# Designing a minibinder for an Hpt domain-containing protein

The target is an Hpt domain-containing protein from Pelagovum pacificum. The site considered here combines a largely loop-like stretch near its N-terminus with neighbouring helices, and includes both nonpolar and charged side chains.

Target sequence: MRPMTPDPTPTFDARDVPSTITPSEPSEYDRGVIRQLWLDHGDTGAERQICRTITALEGALAGADRAIADGRLAEVSTYARQISRLGASIGFRSVARIAPMVEETAIRRDPAAVASTLARLTRHCDRSIYEIWDISGT

Starting binder, a helical design of 93 residues: SREEDEEQVETLAEFIESLEPGLARIREEMVQVEEEIAALRELAASGSGTQDDLEAYIQAVYKLEELKDNAAAVPKLIALLTANKAATEERIN

The two are predicted to dock like this:
């Protein structure tokens, strides 16, 4: 991959701009939680636990999507709480932080806020799932 | 039952009706963030930008992309709720 020169259209001095700017909000990990999984379960056990939890996360997201499409905001809140606990258990810090925001918007019955925060949560879940294997490698 | 279906139609209609003001709020915030980005570009062009201004610019770009994604989610939800409402109405006769 070629080194990028910083050249965004908005210009502070090009030397002050990071060489790349990602357009999306970055994922956050709790590396202490991740390290503890490996200590508790070994390499194979930790990977198995992470995969099972990812499957549960994807299921809870699908459940939240079905619930919001039927206007069942109490169920969205329940799925969000489940997503928060699942994300925390495998060190998906941003998932654990954003999921309570979905829960809060569902409790106050603001469907547009639920839609927007659930979309944000989905993006962070997808990115965390995609990236976890890069941070656990070598 | 028919009574549960009639209540569901009302629930879905109320959610659909509330989503348009929500989308308008998201779009209004997008305008505000676009104006902030434009102001920070002007500051950079004049050579007056500080490191804090650079950080604010980066955060505003992230925020704008988040708002675009959020604005796209609301029409999808309206379509889903509308389809579910229509299906429920069909069951009622």

Every structure and binding outcome described here is computed, and none is measured. Each candidate adds several replacements to the parent, meaning the best design so far. The first parent is the starting binder, which has no reliably predicted position on the target.

## Candidate 1

Is Q8→L/Y62→I/E65→L/L80→H worth pursuing for binding? No, it is predicted to bind worse. Three replacements install aliphatic side chains, and the other exchanges leucine for a more polar histidine. Neither design docks convincingly, so contacts cannot explain the difference. The starting binder remains the parent.

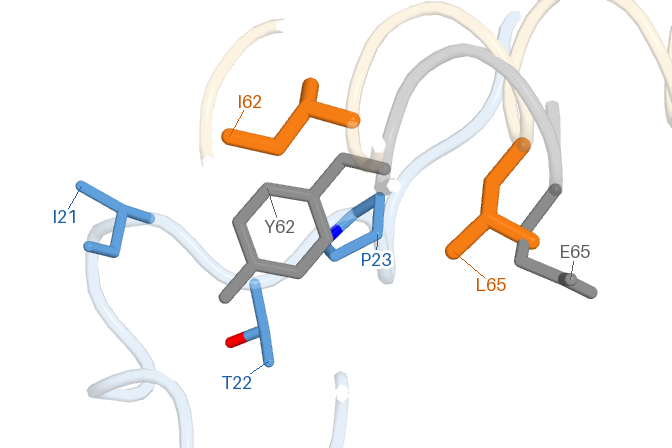
Binder Y62→I/E65→L is overlaid near target I21, T22 and P23, with old side chains gray, new ones orange and target residues blue. These views use one predicted model apiece and draw its polar contacts as dashes; the text counts only contacts that most of the models share.

## Candidate 2

What does L54→R/K68→Q/N70→D mean for binding? Predicted binding is enhanced, and this becomes the parent. A defined pose appears. On the binder's second helix, D70 rests against target S116 and forms salt bridges with target R120 and R123. Binder R54 packs against target F12, while binder Q68 makes no lasting contact. A carboxylate facing arginines plausibly helps fix the pose, though the three replacements are not tested separately.

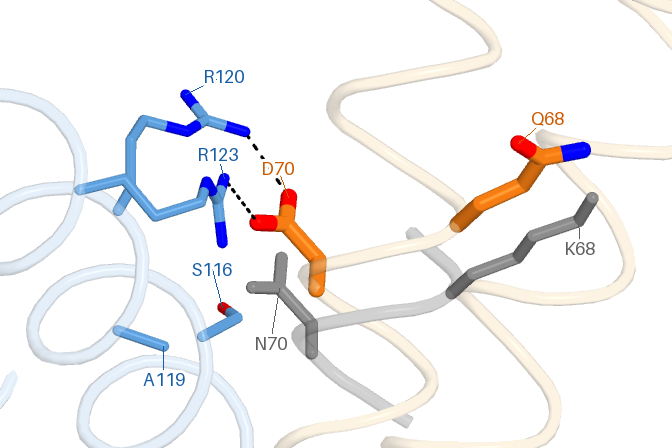
Binder N70→D/K68→Q is shown with target S116, A119, R120 and R123.

## Candidate 3

Does F15→M/D53→N/Y62→G give better affinity than the parent has? Yes, predicted affinity is better, and all three replacements carry forward. On the binder's first helix, M15 meets target G71, L73 and P111, as phenylalanine does in the parent; its flexible chain may fit there more easily. Binder N53 gives up a faint contact with target F12, and binder G62 grazes target S24, where tyrosine has no steady partner.

The pose shifts. Binder A72 gains target P18 and binder A73 gains target V17 and A115, while binder A44, R54 and Y57 leave target F12.

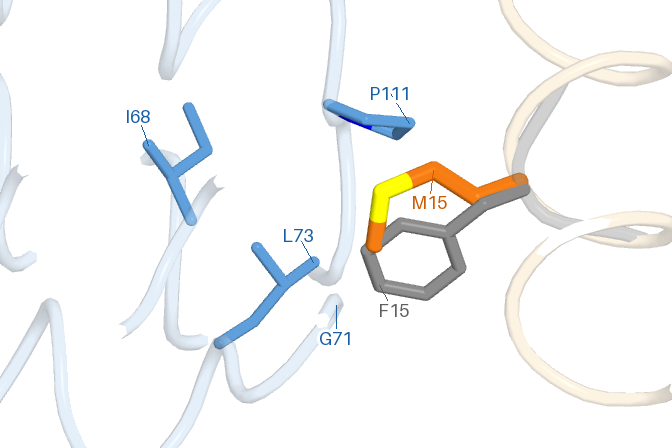
Binder F15→M is overlaid beside target I68, G71, L73 and P111.

## Candidate 4

How does predicted affinity change with L12→K/D69→F/N84→S? It falls sharply, so the parent stays. Binder K12 adds a salt bridge to target D70, but binder F69 can only lean on target R123, where aspartate pairs with its charge. Binder S84, shorter than asparagine, loses the hydrogen bonds to the backbone of target P10 and A69. As the pose moves, binder Q8 also loses its bond to the backbone of target D70. These polar losses probably outweigh the new charge pair.

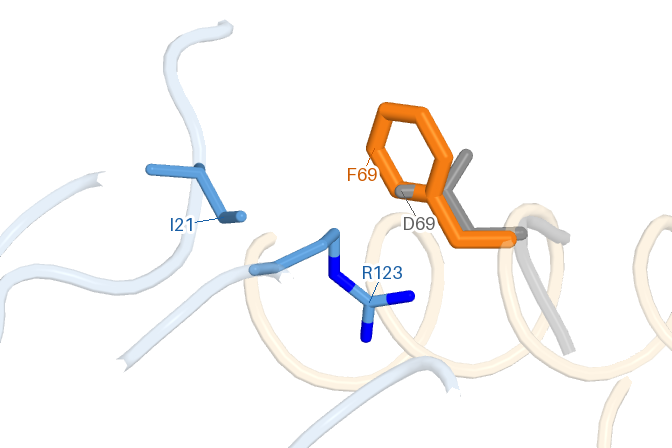
Binder D69→F is overlaid near target I21 and R123.

## Candidate 5

After L19→A/E65→S, how well does the binder bind? Probably better than before, by the prediction, making this the parent. Both side chains shrink and their contacts fade, binder A19 against target P111 and A112, and binder S65 against target I21. The binder resettles, returning its A44, R54 and Y57 to target F12, while its A72, A73 and L77 release target P18, V17 and F12, respectively. Less bulk may allow a better overall seating.

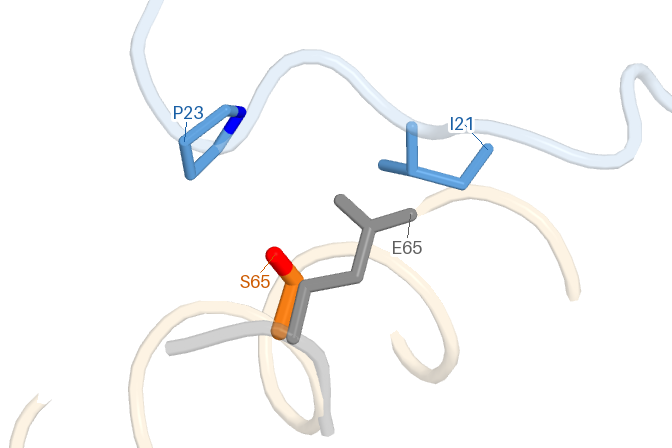
Binder E65→S is overlaid near target I21 and P23.

## Candidate 6

Is N53→Y/R54→Y worth pursuing? Not for binding, which is predicted to be about unchanged, so the parent is kept. Both original side chains lie against target F12, yet neither tyrosine finds a steady partner, and the shifted pose also separates binder A44 from that ring. These particular contacts therefore seem dispensable.

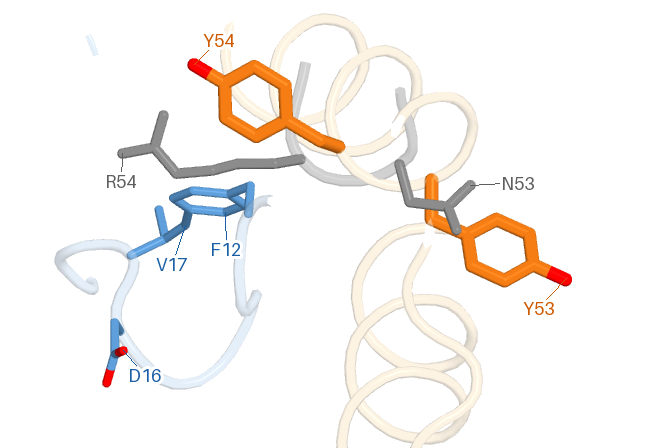
Binder R54→Y/N53→Y is shown with target F12, D16 and V17.

## Candidate 7

What is the binding consequence of M15→L/D70→T/V74→M? Predicted binding is greatly reduced, and the candidate is dropped. No dependable pose remains. Threonine cannot reproduce binder D70's salt bridge to target R120. Branched leucine may fit differently from binder M15 against target G71, L73 and P111, and methionine may be too long where binder V74 meets target A112. Any of these could contribute.

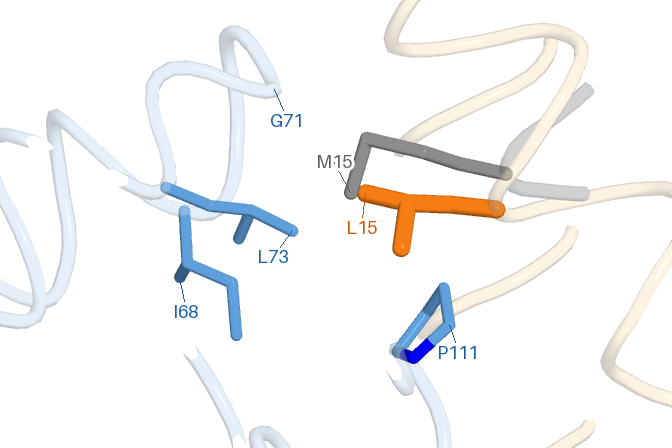
Binder M15→L is laid onto the parent's pose beside target I68, G71, L73 and P111.

## Candidate 8

Does Y57→M/I58→M/D70→L/L80→Y improve on the parent's affinity? No, predicted affinity is far poorer, and the parent stands. The model again cannot place the binder with confidence. In the parent, binder Y57 spans target F12, A14 and V17, binder I58 meets target V17, and binder L80 meets target A69. All three change shape, while leucine at binder position 70 removes the charge facing target R120. That lost charge is a suspect shared with candidate 7.

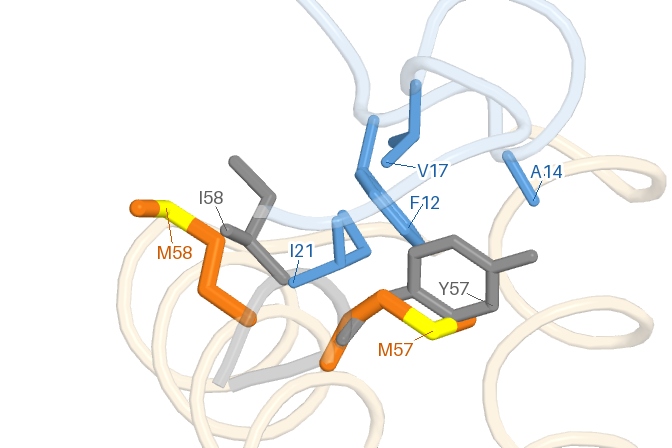
Binder Y57→M/I58→M is laid onto the parent's pose near target F12, A14, V17 and I21.

## Candidate 9

What happens to predicted affinity with A19→S/G22→K/S65→A/D70→N? It falls, and nothing carries forward. Binder N70 hydrogen-bonds to target S116 but, being neutral, loses the salt bridge with target R120. Binder K22 pairs with target D110 while binder R25 loses that same partner, an exchange with little obvious gain. Binder S19 still skims target P111 and A112, binder A65 leaves target I21, and binder Y57 leaves target A14. Aspartate's shape without its charge appears insufficient.

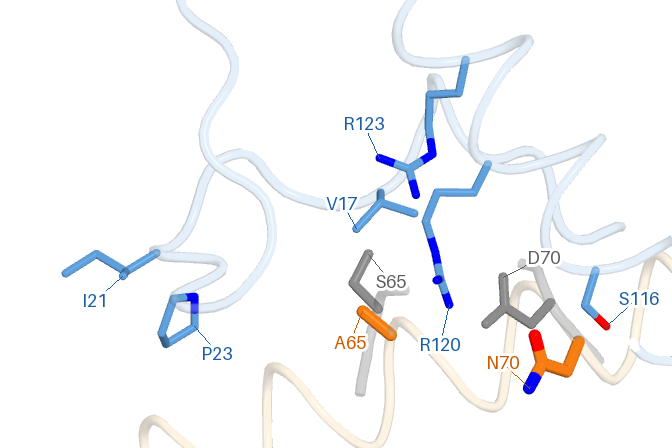
Binder D70→N/S65→A is shown near target I21, S116, R120 and R123.

## Candidate 10

How well does the binder bind after Q8→S/G22→N/G49→W/Y57→T? Probably much less well, according to the model, so the parent stays. Binder T57 has none of tyrosine's contacts with target F12, A14 and V17, and binder W49, in the connecting loop, loses glycine's light touch on target F12. Binder S8 keeps the bond to the backbone of target D70, and binder N22 adds one to that of target A112.

The pose shifts, taking binder M15 from target G71 and L73 to I68 and separating binder R25 from target D110. Losing the broad tyrosine ring is a plausible part of the cost.

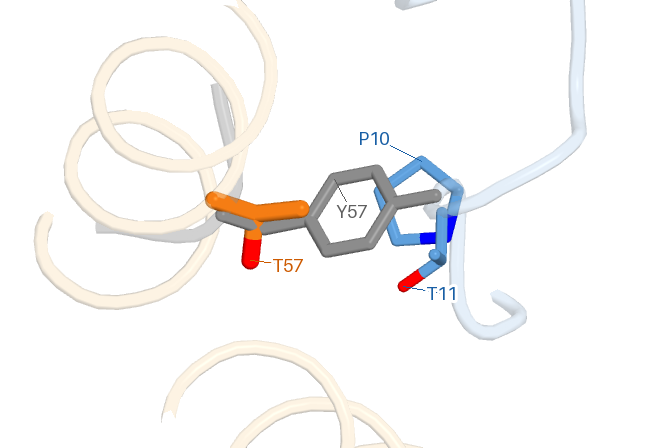
Binder Y57→T is overlaid near target P10 and T11.

## Candidate 11

Is Q8→L/G62→A/D69→S/L77→Q worth taking further? No, it is predicted to bind far worse, with no trustworthy pose. Leucine lacks the amide with which binder Q8 can bond to the backbone of target D70, and serine lacks the charge that binder D69 offers target R123. Glutamine brings a polar group to where binder L77 meets nonpolar target I68, P111 and A115. Binder A62 also adds bulk near target I21 and P23, so the blame cannot be narrowed down.

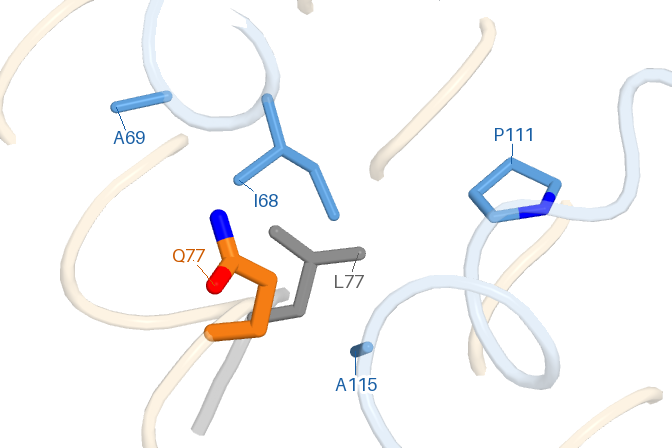
Binder L77→Q is shown with target I68, A69, P111 and A115.

## Candidate 12

How does A44→W/L77→I affect binding? Predicted binding is reduced, and the parent is retained. Binder W44 keeps alanine's contact with target F12 and extends to target P8. Binder I77 holds target I68 and A115 but loses P111. Isoleucine branches closer to the backbone than leucine, so this patch may need the right shape as well as hydrophobicity, although the tryptophan could also be responsible.

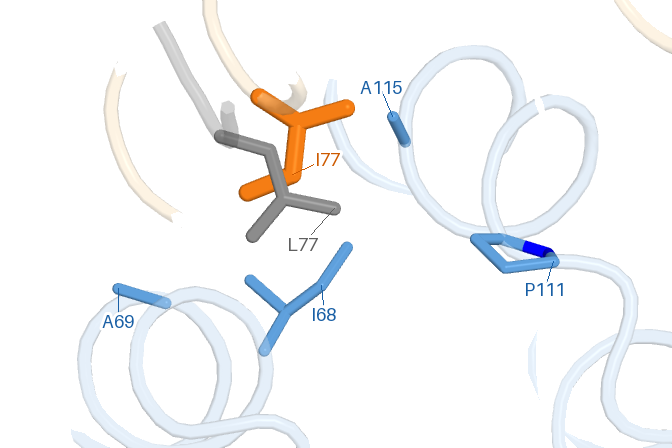
Binder L77→I is shown with target I68, A69, P111 and A115.

## Candidate 13

Does Q8→N/T50→F/L81→F give better affinity than the parent? No, predicted affinity is poorer, so it is set aside. Binder N8, a carbon shorter than glutamine, loses the bond to the backbone of target D70. Binder F50 loses threonine's slight touch on target F12, while binder F81 keeps target A69 and adds P111. The binder moves toward target D16, V17 and P18, and its A44, R54 and Y57 leave target F12. Candidate 3 improves despite a similar move, so the shift alone is a weak explanation.

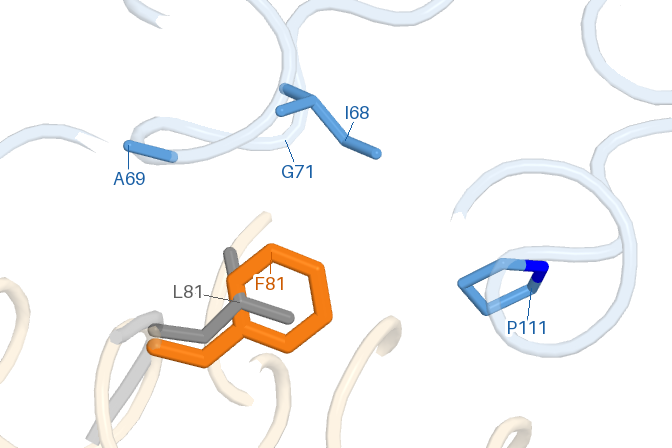
Binder L81→F is overlaid beside target I68, A69, G71 and P111.

## Candidate 14

How does predicted affinity respond to Q59→K/V61→L? It holds about steady, and the parent is unchanged. Binder position 59 has no lasting target contact as either residue. Binder L61 reaches target S19 and I21, which valine does not, but this added packing brings no evident benefit.

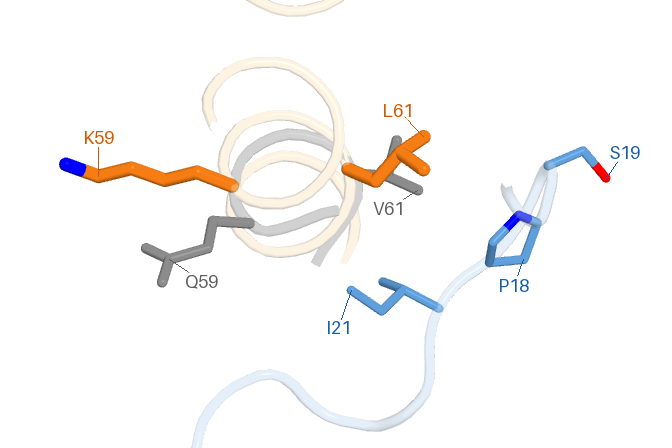
Binder V61→L/Q59→K is shown near target P18, S19 and I21.

## Candidate 15

After R41→Y/G62→Q/D70→E/L77→K, how well does the binder bind? The prediction is far less well, with no settled pose, so the parent remains. Binder R41 only brushes target A14 in the parent, and binder Q62 adds bulk near target I21 and P23. Binder E70 keeps the negative charge on a longer chain, which may misplace it beside target S116 and R120. Binder K77 would put a charge against nonpolar target I68, P111 and A115, a likely penalty.

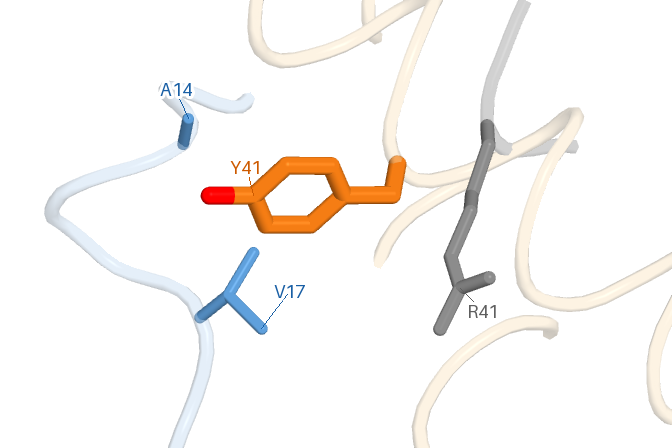
Binder R41→Y is shown with target A14 and V17.

## Candidate 16

Is A44→P/R54→S/E66→Y/L77→K worth pursuing for binding? No, it is expected to bind far worse, and its placement is uncertain. Binder positions 44 and 54 both meet target F12 in the parent, and proline may disrupt the first helix. Tyrosine removes the charge pairing binder E66 with target R120. Lysine again replaces binder L77, so every candidate with a polar residue there loses its pose, though always with other replacements present.

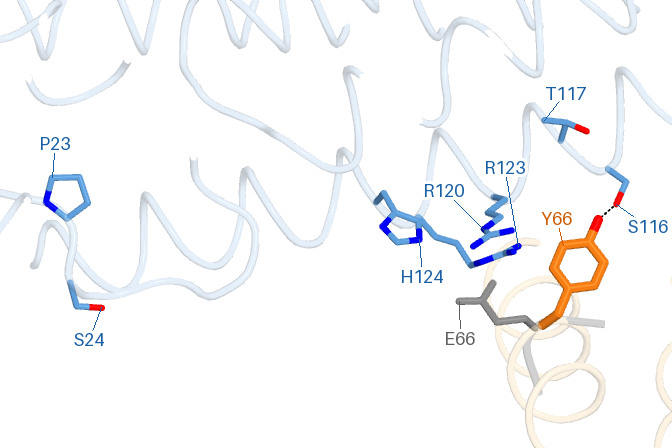
Binder E66→Y is shown near target P23, S24, R120 and R123.

## Candidate 17

What does M15→Q/D69→Q/D70→N do to binding? Predicted binding is reduced, and the parent is kept. Binder Q15 retains methionine's contacts and adds a hydrogen bond to the backbone of target G71. Binder Q69 hydrogen-bonds to target R123 and packs against target P23, and binder N70 still meets target S116. However, the salt bridges from these two positions to target R123 and R120 are gone, suggesting that neutral amides are poor substitutes here.

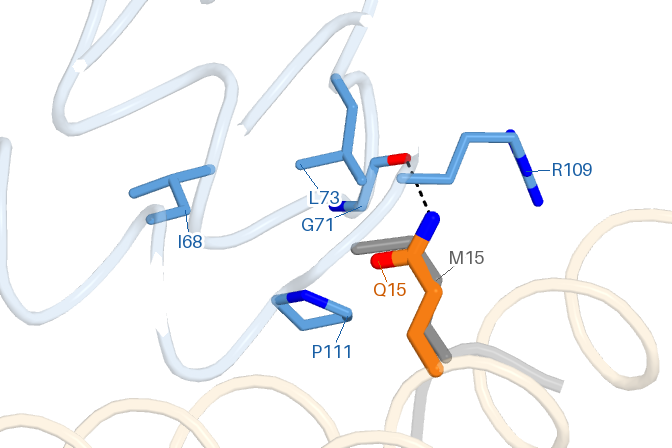
Binder M15→Q is shown with target I68, G71, L73 and P111.

## Candidate 18

Does Q51→M/N53→D/E66→M/L80→I give better affinity than the parent? Yes, predicted affinity is better, and this becomes the parent. Binder M51 packs against target P10, where glutamine has no steady contact. Binder D53 and I80 keep their predecessors' contacts with target F12 and A69, respectively. Binder M66 trades target P23 and the salt bridge with target R120 for packing against target E25, so that bridge is evidently expendable.

Binder D70 gains a backbone hydrogen bond with target S116, while binder D69 comes near the like charge of target E25. The new packing and hydrogen bond may outweigh this repulsion.

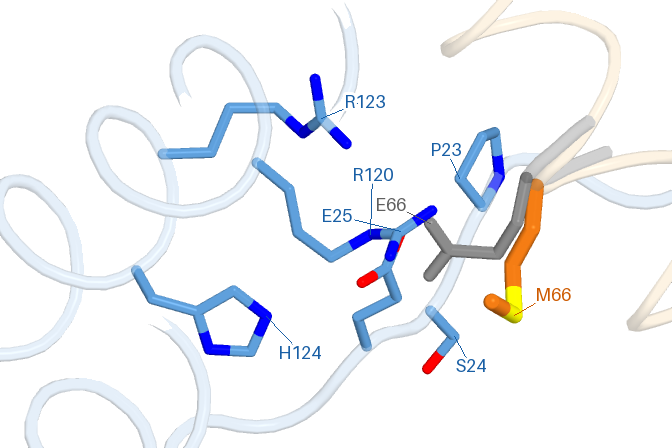
Binder E66→M is shown near target P23, E25, R120 and R123.

## Candidate 19

What change in predicted affinity follows V33→T/V61→L? Essentially none, and neither replacement is kept. Binder position 33 has no steady target contact either way, and binder L61 meets target I21 as valine now does. Binder G49 gains a backbone hydrogen bond with target F12, and binder R54 and I58 gain target V17 and I21, respectively. The contacts do not explain why these additions bring no gain.

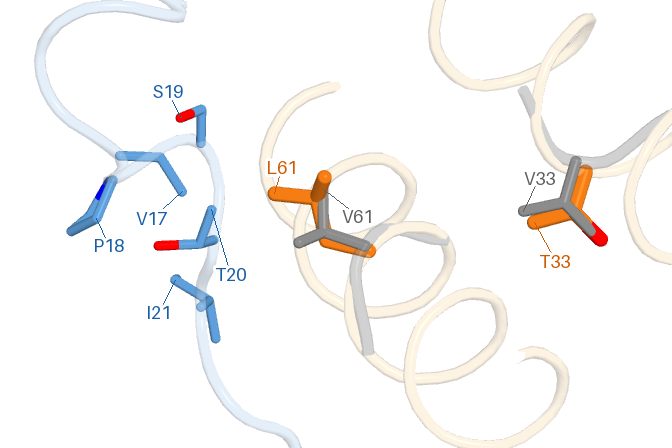
Binder V61→L/V33→T is shown near target V17, S19 and I21.

## The resulting design and what the target favors

Candidate 18 is the best design overall, with a confidently modelled interface and far better predicted binding than the start. It accumulates the replacements of candidates 2, 3, 5 and 18, with binder position 53 returning to aspartate.

Final sequence: SREEDEEQVETLAEMIESAEPGLARIREEMVQVEEEIAALRELAASGSGTMDDREAYIQAVGKLSMLQDDAAAVPKLIAILTANKAATEERIN

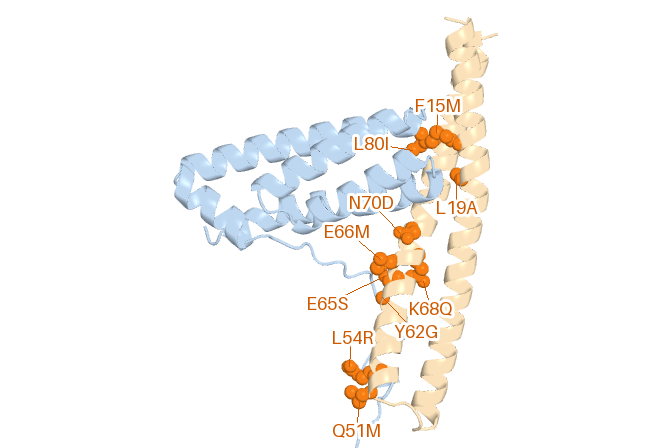
The final complex shows the target in pale blue, the binder in pale orange and the side chains that differ from the start as orange spheres.

Because replacements always come in groups, the preferences at individual positions are inferences. The predictions most consistently favor aspartates at binder positions 69 and 70, facing target R123 and R120, and leucine at binder position 77, against target I68, P111 and A115.

Around these, they favor binder M15 against target G71, L73 and P111, and the broad ring of binder Y57 across target F12, A14 and V17. Binder Q8 and N84 supply hydrogen bonds to the backbone of target D70 and A69. Small residues at binder positions 19, 62 and 65 and methionines at 51 and 66 accompany predicted gains, while binder positions 53, 54 and 61 tolerate some variation.

The predictions argue against neutralizing either aspartate, lengthening binder D70, making binder position 77 polar or giving up binder Y57. They also give little reason to add bulk merely to touch more of the target.